The site on this target, the ferredoxin subunit of a non-heme iron oxygenase from a Candidatus Bathyarchaeota archaeon, poses a problem of shape. It is largely nonpolar and built mostly from loops, and a nanobody must cover it while accommodating the few polar groups there.

Target sequence: MADQLHKNQSYAFGTSRDNRSQRETPNRLKTGASHSLAKLVKIAEKRDLTEGSGRVVNVEGRSIALFRVKDEYFALANVCLHRGGPLGEGSLNGSTITCPWHGWKFDVRTGSFTVIPTLKVTTYKVREQNGSVMVEIP

Starting nanobody: EVQLVESGGGLVQPGGSLRLSCVGSGRLSDLFLMGWYRQAPGQEPEFLARIFGTGITEYADSVKGRFTISRDLAKSTVYLQMDYLKPEDTAVYYCNALFPDTLYLAWGQGTQVTVSS

The two are predicted to dock like this:
């Protein structure tokens, strides 16, 4: 079964692009590491999200799907790769979120699509501070 | 049911080129994506390239610049043009296709590519 050949492959290569981000940017006169201006934004209180559940949080113009699995928090873009369905409104089983529109399934820890693990939804780094859940926004 | 059939493999010298074809029995624009993978003996399968129903393409870093995926919608065919082939490109090459509504991932039976003098 050719299908089996790829179910055994852990996603490990071809992950995101190493795009020599060459594009540079039009702001050549600016200095320093301005392009790495990630900021930490509060998106929830830890107690407000039930274990094994997810929710949608809108912050700074971004729709983010936030999940709690075994007392850890994971954040994905709230946009299914298929047709943009709201992943945060789907059904969470373990670490697998099922999109409510057409049933596509993703690993919330990595953003990976289960059928083709090298295909991923954008993830956001999550940090926990003093009872709050924070995400890094680029 | 959709069938995928690869062809175009064979023996080629280092530095040579081959063009693989993957013929599908359905309309390619209805698919979410089609892709090319390879597996050498004793190694895990490797993603190479994919083309989405929209026509957007993606490549693994290991083949970027040497391999080109393209398609001909009228012939229901996806191609993998492989240039500057090296002995380490020796493998069985597979195409696949994802049908978005059924989540069915179809695979071809593979075509052998051997790069050797």
């Amino acid at each position: 079964m050719a299908d089996q050949l790829h179910k055994n492959q852990s996603y490990a290569f071809g992950t995101s692009r190493d795009n020599r981000s060459q594009r540079e940017t039009p702001n050549r006169l600016k200095t320093g590491a301005s392009h790495s201006l990630a900021k930490l934004v509060k998106i929830a209180e830890k107690r407000d999200l039930t274990e094994g559940s997810g929710r949608v949080v809108n912050v700074e113009g971004r729709s983010i799907a936030l999940f709690r699995v075994k007392d850890e928090y994971f954040a994905l873009a709230n946009v299914c790769l298929h047709r943009g369905g709201p992943l945060g409104e789907g059904s969470l089983n373990g670490s697998t979120i099922t999109c409510p529109w057409h049933g596509w399934k993703f690993d919330v820890r990595t953003g990976s699509f289960t059928v083709i693990p090298t295909l991923k939804v954008t993830t956001y780094k999550v940090r926990e501070q003093n009872g709050s859940v924070m995400v890094e926004i680029p | 049911e959709v069938q995928l059939v690869e062809s175009g493999g064979g023996l080629v010298q280092p530095g040579g080129s081959l063009r693989l074809s993957c013929v599908g029995s359905g309309r390619l624009s209805d698919l979410f994506l089609m892709g090319w993978y390879r597996q050498a003996p004793g190694q895990e399968p490797e993603f190479l390239a994919r083309i989405f129903g929209t026509g957007i393409t993606e490549y693994a870093d290991s083949v970027k610049g040497r391999f080109t995926i393209s398609r001909d919608l009228a012939k229901s065919t996806v191609y993998l043009q492989m240039d500057y082939l090296k002995p380490e490109d020796t493998a069985v090459y597979y195409c696949n296709a994802l049908f978005p509504d059924t989540l069915y991932l179809a695979w071809g039976q593979g075509t052998q590519v051997t790069v050797s003098s």

Residues are numbered sequentially along each chain, not by an antibody scheme. All structures and effects on binding are computational predictions, not measurements.

The site comprises the target's Trp104, on a strand, and loop residues Leu81, His82, Phe113, Val115, Ile116, Thr118 and Leu119. The starting nanobody, our first lead, meets it with all three binding loops, CDR1 to CDR3. All substitutions are in the nanobody.

Problem. What happens with Glu58Gln in CDR2 and Leu98Phe in CDR3?

Solution. Predicted binding is improved. Leu98 lies against the target's Trp104, Phe113 and Ile116; the broader phenylalanine keeps these and reaches Val115. Position 58 only grazes the target's Leu119, with or without its charge. The pose shifts: the binder's Arg50 gains packing on target Leu119, Phe32 loses it, Pro45 leaves target Leu5, and Pro100 loses its backbone hydrogen bond to target Trp104. Better coverage of the nonpolar patch is a plausible cause, though neither substitution is tested alone. Both pass into the current lead.

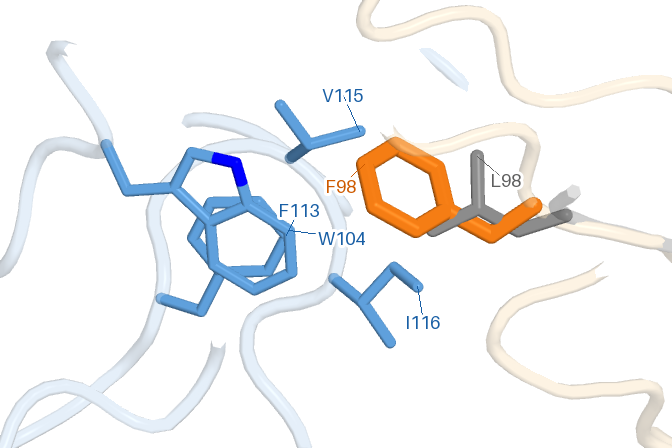
Leu98Phe beside target Trp104, Phe113, Val115 and Ile116, with the old side chain gray, the new one orange and target residues blue. Here and below, any dashes link polar atoms that lie close in one sampled model; the discussion ignores those that don't recur across predictions.

Problem. How does a design with Phe52Met and Gln58Ala in CDR2, plus Phe98Tyr and Leu103Tyr in CDR3, compare?

Solution. Predicted binding is greatly reduced, and no reliable complex emerges, so the new contacts are unknown. In the lead, Phe52 rests on the target's Leu119 and Leu103 on its Trp104. Tyrosine at 98 may push a hydroxyl into nonpolar surroundings, but the other substitutions could also be responsible. The lead stays.

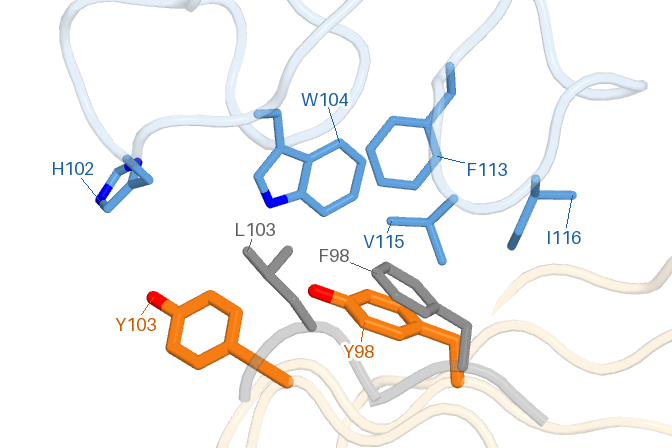
Phe98Tyr and Leu103Tyr laid onto the earlier pose, near target Trp104, Phe113, Val115 and Ile116.

Problem. What follows from Arg50His in CDR2 with Leu105Met in CDR3?

Solution. This pair reduces predicted binding. Arg50 hydrogen-bonds to the target's Thr118 and packs against Leu119, whereas the shorter histidine, in a shifted pose, merely brushes Ile116 and Thr118. Met105 keeps the target's Ile116 but loses the Val115 contact that leucine makes. Either loss could matter, and neither substitution is kept.

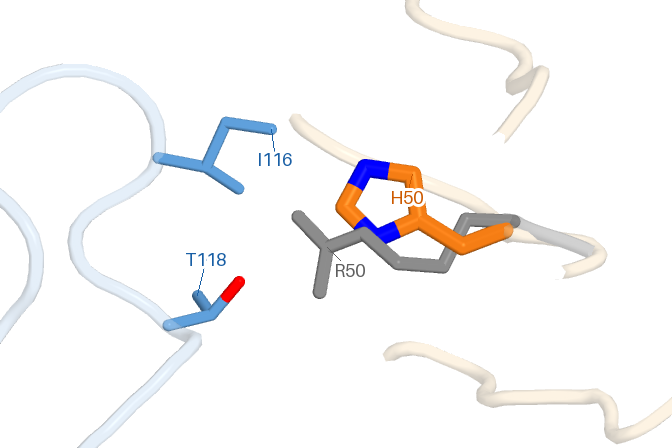
Arg50His near target Ile116 and Thr118, with the old binder laid onto the new pose.

Problem. Suppose Phe32Val in CDR1 accompanies Arg50Leu in CDR2. What is the effect?

Solution. A large reduction in predicted binding results, with no dependable pose. Phe32 lies against the target's His82 and Trp104, which valine may be too short to reach. Leucine's side chain cannot replace arginine's hydrogen bond to target Thr118. The current lead stands.

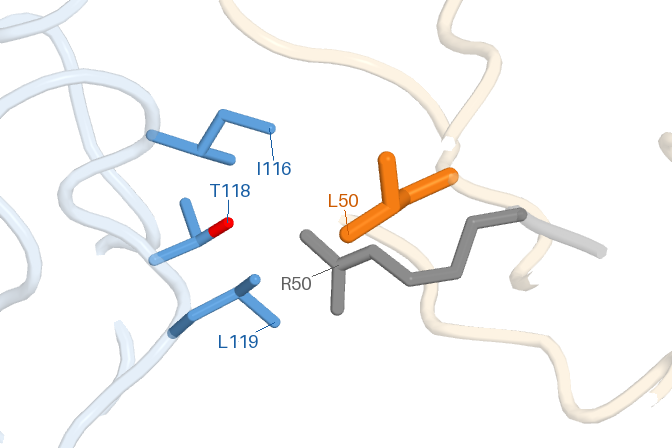
Arg50Leu with target Ile116, Thr118 and Leu119.

Problem. How do Phe32Leu in CDR1 and Pro100Ile in CDR3 fare together?

Solution. Predicted binding is sharply reduced, and the nanobody cannot be placed with confidence. Both original residues touch the target's His82 and Trp104. The replacements are still hydrophobic, so losing a flat ring or proline's backbone constraint may be the difficulty. The design is set aside.

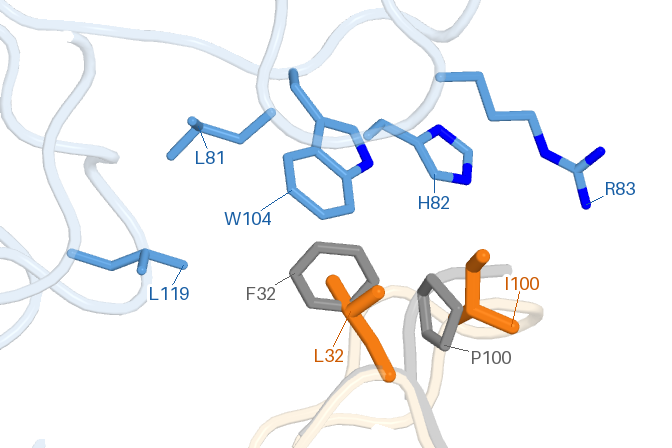
Phe32Leu and Pro100Ile laid onto the earlier pose, near target Leu81, His82 and Trp104.

Problem. What comes of Thr57Leu in CDR2 and Leu103Met in CDR3?

Solution. Together they improve predicted binding. Leu103 touches only the target's Trp104, while Met103, in a shifted pose, also reaches Phe113. Methionine's flexible, sulfur-containing chain often settles well against aromatic rings. Position 57 has no persistent target contact before or after, which points toward Met103 without proving its role. This design becomes the current lead.

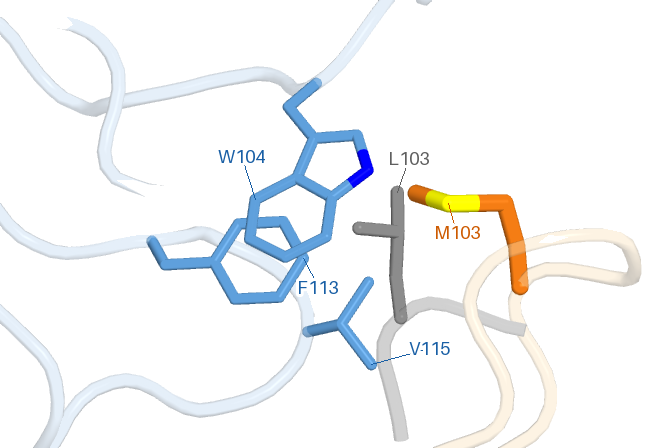
Leu103Met beside target Trp104, Phe113 and Val115.

Problem. Consider Arg50Thr, Phe52Trp and Tyr59Asp in CDR2, with Leu105Ala in CDR3. How does predicted binding respond?

Solution. It is greatly reduced, leaving no trustworthy pose. Threonine probably cannot span arginine's distance to the target's Thr118, tryptophan may crowd Leu119, and alanine offers little to Val115 and Ile116. The binder's Tyr59 has no lasting contact to lose. The causes cannot be separated, and the lead remains.

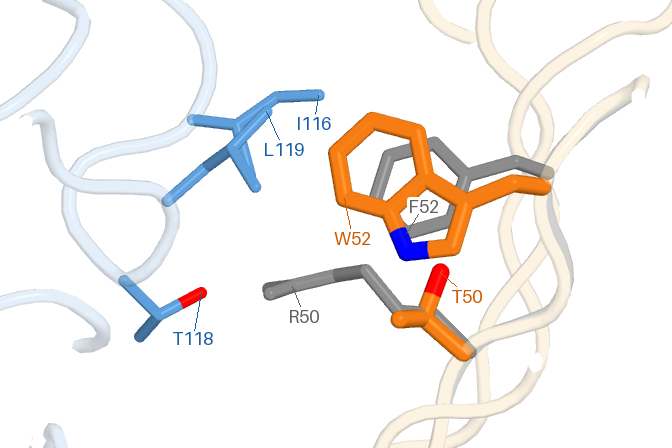
Phe52Trp and Arg50Thr laid onto the earlier pose, near target Ile116, Thr118 and Leu119.

Problem. What do the neighboring CDR2 substitutions Gln58Lys and Tyr59Phe do?

Solution. Predicted binding is strongly reduced, and the pose becomes uncertain. Gln58 only skims the target's Phe13 and Leu119, and Tyr59 makes no consistent contact. The contacts do not explain so large an effect from an added charge and a removed hydroxyl. Neither substitution carries forward.

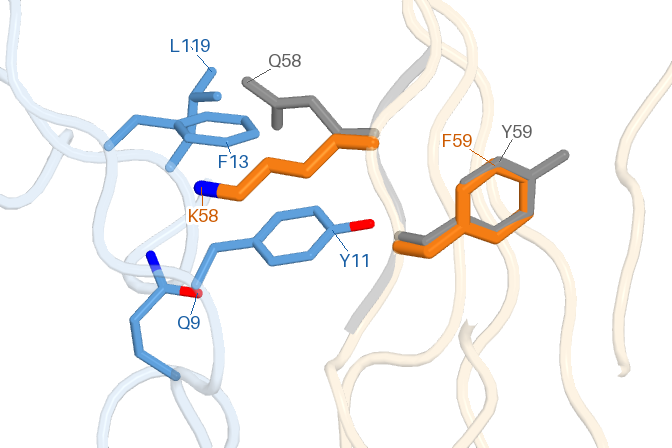
Gln58Lys and Tyr59Phe laid onto the earlier pose, near target Tyr11, Phe13 and Leu119.

Problem. Within CDR3, what is the effect of Met103Leu with Leu105Phe?

Solution. The design shows much reduced predicted binding and no credible pose. Restoring leucine at 103 may forfeit the contact with target Phe113, but earlier leads accommodate that residue. Suspicion therefore falls more on Phe105, whose rigid ring may fit poorly where leucine meets the target's Val115 and Ile116. The lead is retained.

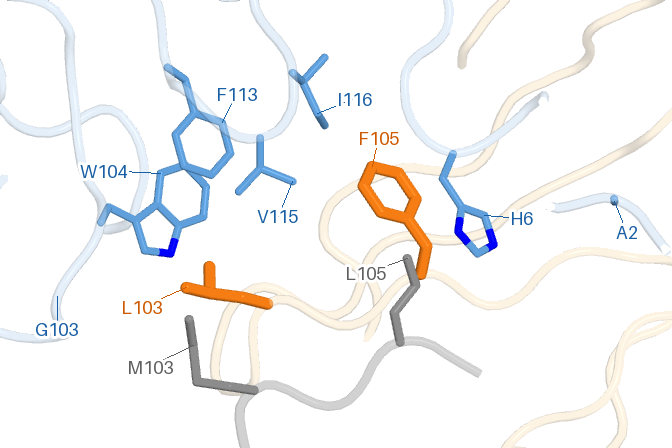
Leu105Phe and Met103Leu with target Trp104, Phe113, Val115 and Ile116.

Problem. How does the nanobody respond to Phe32Pro and Leu33Val in CDR1?

Solution. Predicted binding is heavily reduced, with no placement that can be trusted. Proline removes the aromatic ring lying against the target's His82 and Trp104 and could bend the loop. Valine shortens the side chain that reaches target Ile116. Both substitutions are dropped.

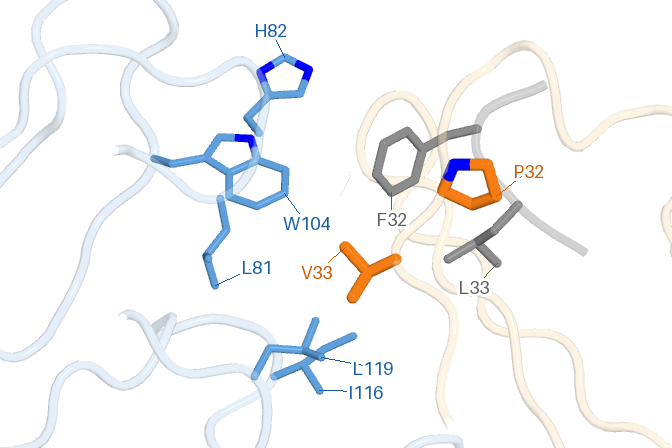
Phe32Pro and Leu33Val with target His82, Trp104 and Ile116.

Problem. What results from Tyr59Gly in CDR2 combined with Phe98Ala in CDR3?

Solution. Predicted binding is greatly reduced, and no convincing complex forms. A methyl group can hardly replace the ring that spans the target's Trp104, Phe113, Val115 and Ile116. Glycine at 59 removes no stable contact, though it might loosen the backbone. The current lead holds.

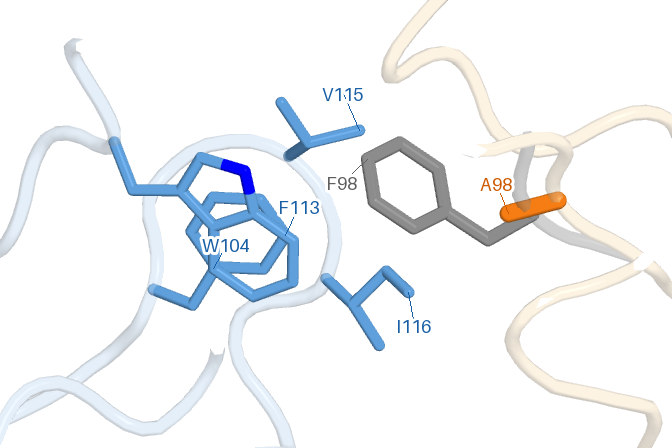
Phe98Ala laid onto the earlier pose, near target Trp104, Phe113, Val115 and Ile116.

Problem. Where does a design land with Phe32Met in CDR1, Gln58Trp in CDR2, and Pro100Ile and Leu105Tyr in CDR3?

Solution. Its predicted binding is severely reduced, and its pose is unresolved. Phe32 and Pro100 both touch the target's Trp104, so that packing may be disturbed. Large rings also replace a glancing contact with target Phe13 and Leu119 at position 58 and leucine's contact with Val115 and Ile116 at 105. No single cause can be assigned, and the lead stays.

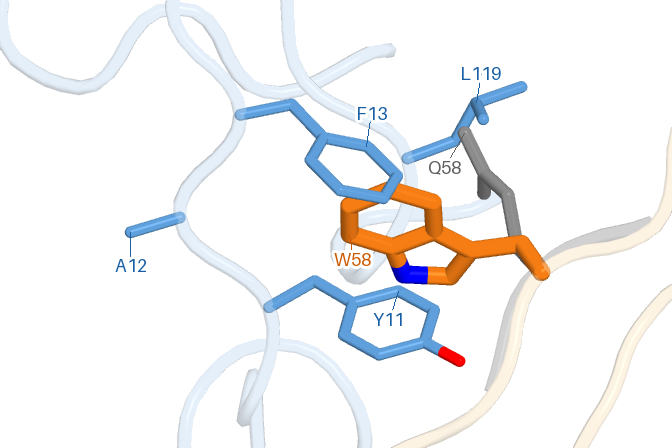
Gln58Trp laid onto the earlier pose, near target Tyr11, Phe13 and Leu119.

Problem. What happens with Gly53Arg and Tyr59His in CDR2, plus Phe99Gln and Pro100Val in CDR3?

Solution. The result is improved predicted binding. In the lead, Pro100 touches only the target's Trp104; with a shift in pose, Val100 packs against His82 as well. A compact, branched side chain may suit the space by those rings. Positions 53, 59 and 99 have no sustained target contact either way, but could act through loop shape, so valine cannot take sole credit. All four enter the current lead.

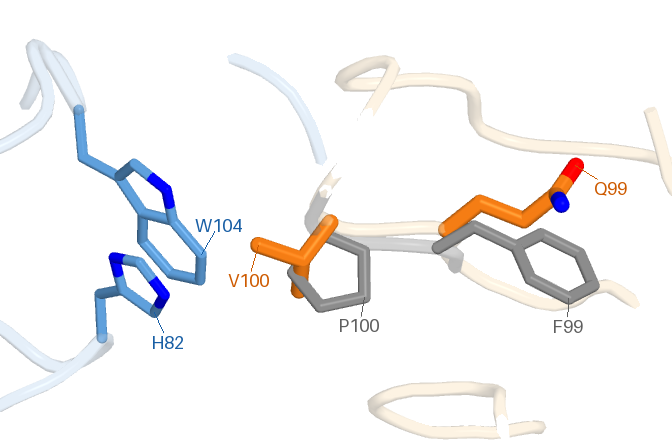
Pro100Val and Phe99Gln near target His82 and Trp104, with the old binder laid onto the new pose.

Problem. How do Phe32Glu in CDR1 and Phe98Ile in CDR3 affect the design?

Solution. They reduce predicted binding greatly, and no firm pose is found. Both phenylalanines lie against the target's Trp104. Glutamate would bring a charge to that nonpolar face, while isoleucine probably covers less of target Phe113, Val115 and Ile116. The lead is kept.

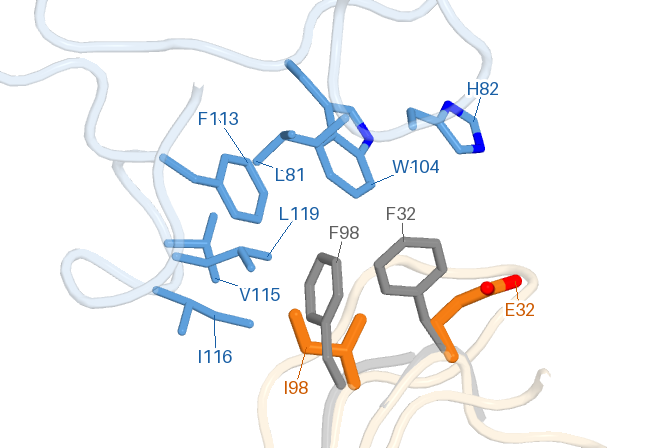
Phe98Ile and Phe32Glu with target Trp104, Phe113, Val115 and Ile116.

Problem. What is the outcome of Leu33Gly in CDR1 with Val100Ile in CDR3?

Solution. Predicted binding is greatly reduced, without a reliable pose. Glycine removes the side chain resting on target Ile116, and isoleucine's extra carbon may crowd target His82 and Trp104. Every design containing Ile100 fares badly, but each also alters CDR1. The lead stands.

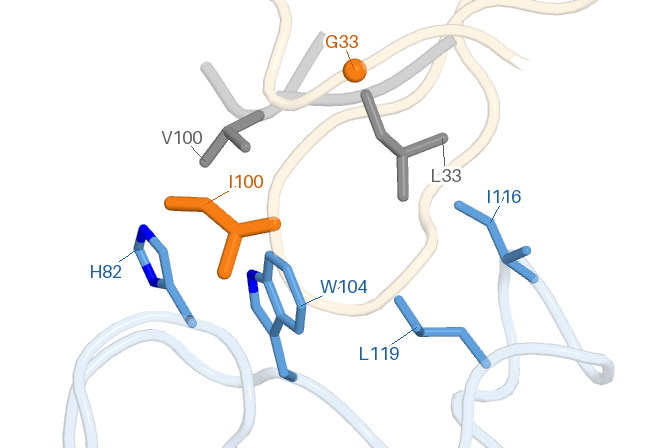
Val100Ile and Leu33Gly with target His82, Trp104 and Ile116.

The best design overall carries Gly53Arg, Thr57Leu, Glu58Gln, Tyr59His, Leu98Phe, Phe99Gln, Pro100Val and Leu103Met. Its predicted binding is greatly improved over the start, although the modelled interface is only moderately confident.

Final nanobody: EVQLVESGGGLVQPGGSLRLSCVGSGRLSDLFLMGWYRQAPGQEPEFLARIFRTGILQHADSVKGRFTISRDLAKSTVYLQMDYLKPEDTAVYYCNAFQVDTMYLAWGQGTQVTVSS

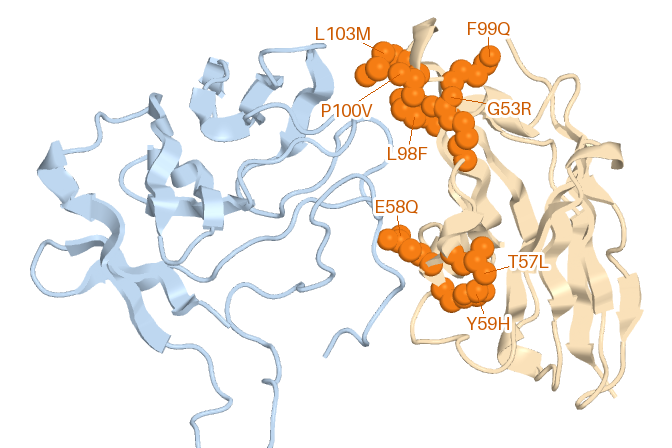
The final complex, with the target pale blue, the binder pale orange and side chains that differ from the start as orange spheres.

The predictions favor well-fitted nonpolar coverage of the target's Trp104 and its neighbors. On the binder, that means phenylalanine at 98 spanning Trp104, Phe113, Val115 and Ile116, flexible methionine at 103 against Trp104 and Phe113, compact valine at 100 against His82 and Trp104, and phenylalanine at 32 on Trp104. Leucines at 33 and 105 cover the target's Ile116, and Phe52 covers its Leu119. The target's Thr118 calls for polar partners: the binder's long Arg50 and framework Tyr37 hydrogen-bond to it, while framework Phe47 packs against it.

The predictions disfavor shortening Arg50, removing the ring at 32, shrinking 33 or 98, and placing an aromatic residue or alanine at 105. Even peripheral positions such as 58 and 59 are not safe to change freely. Because every design combines substitutions, these preferences remain inferences about individual residues.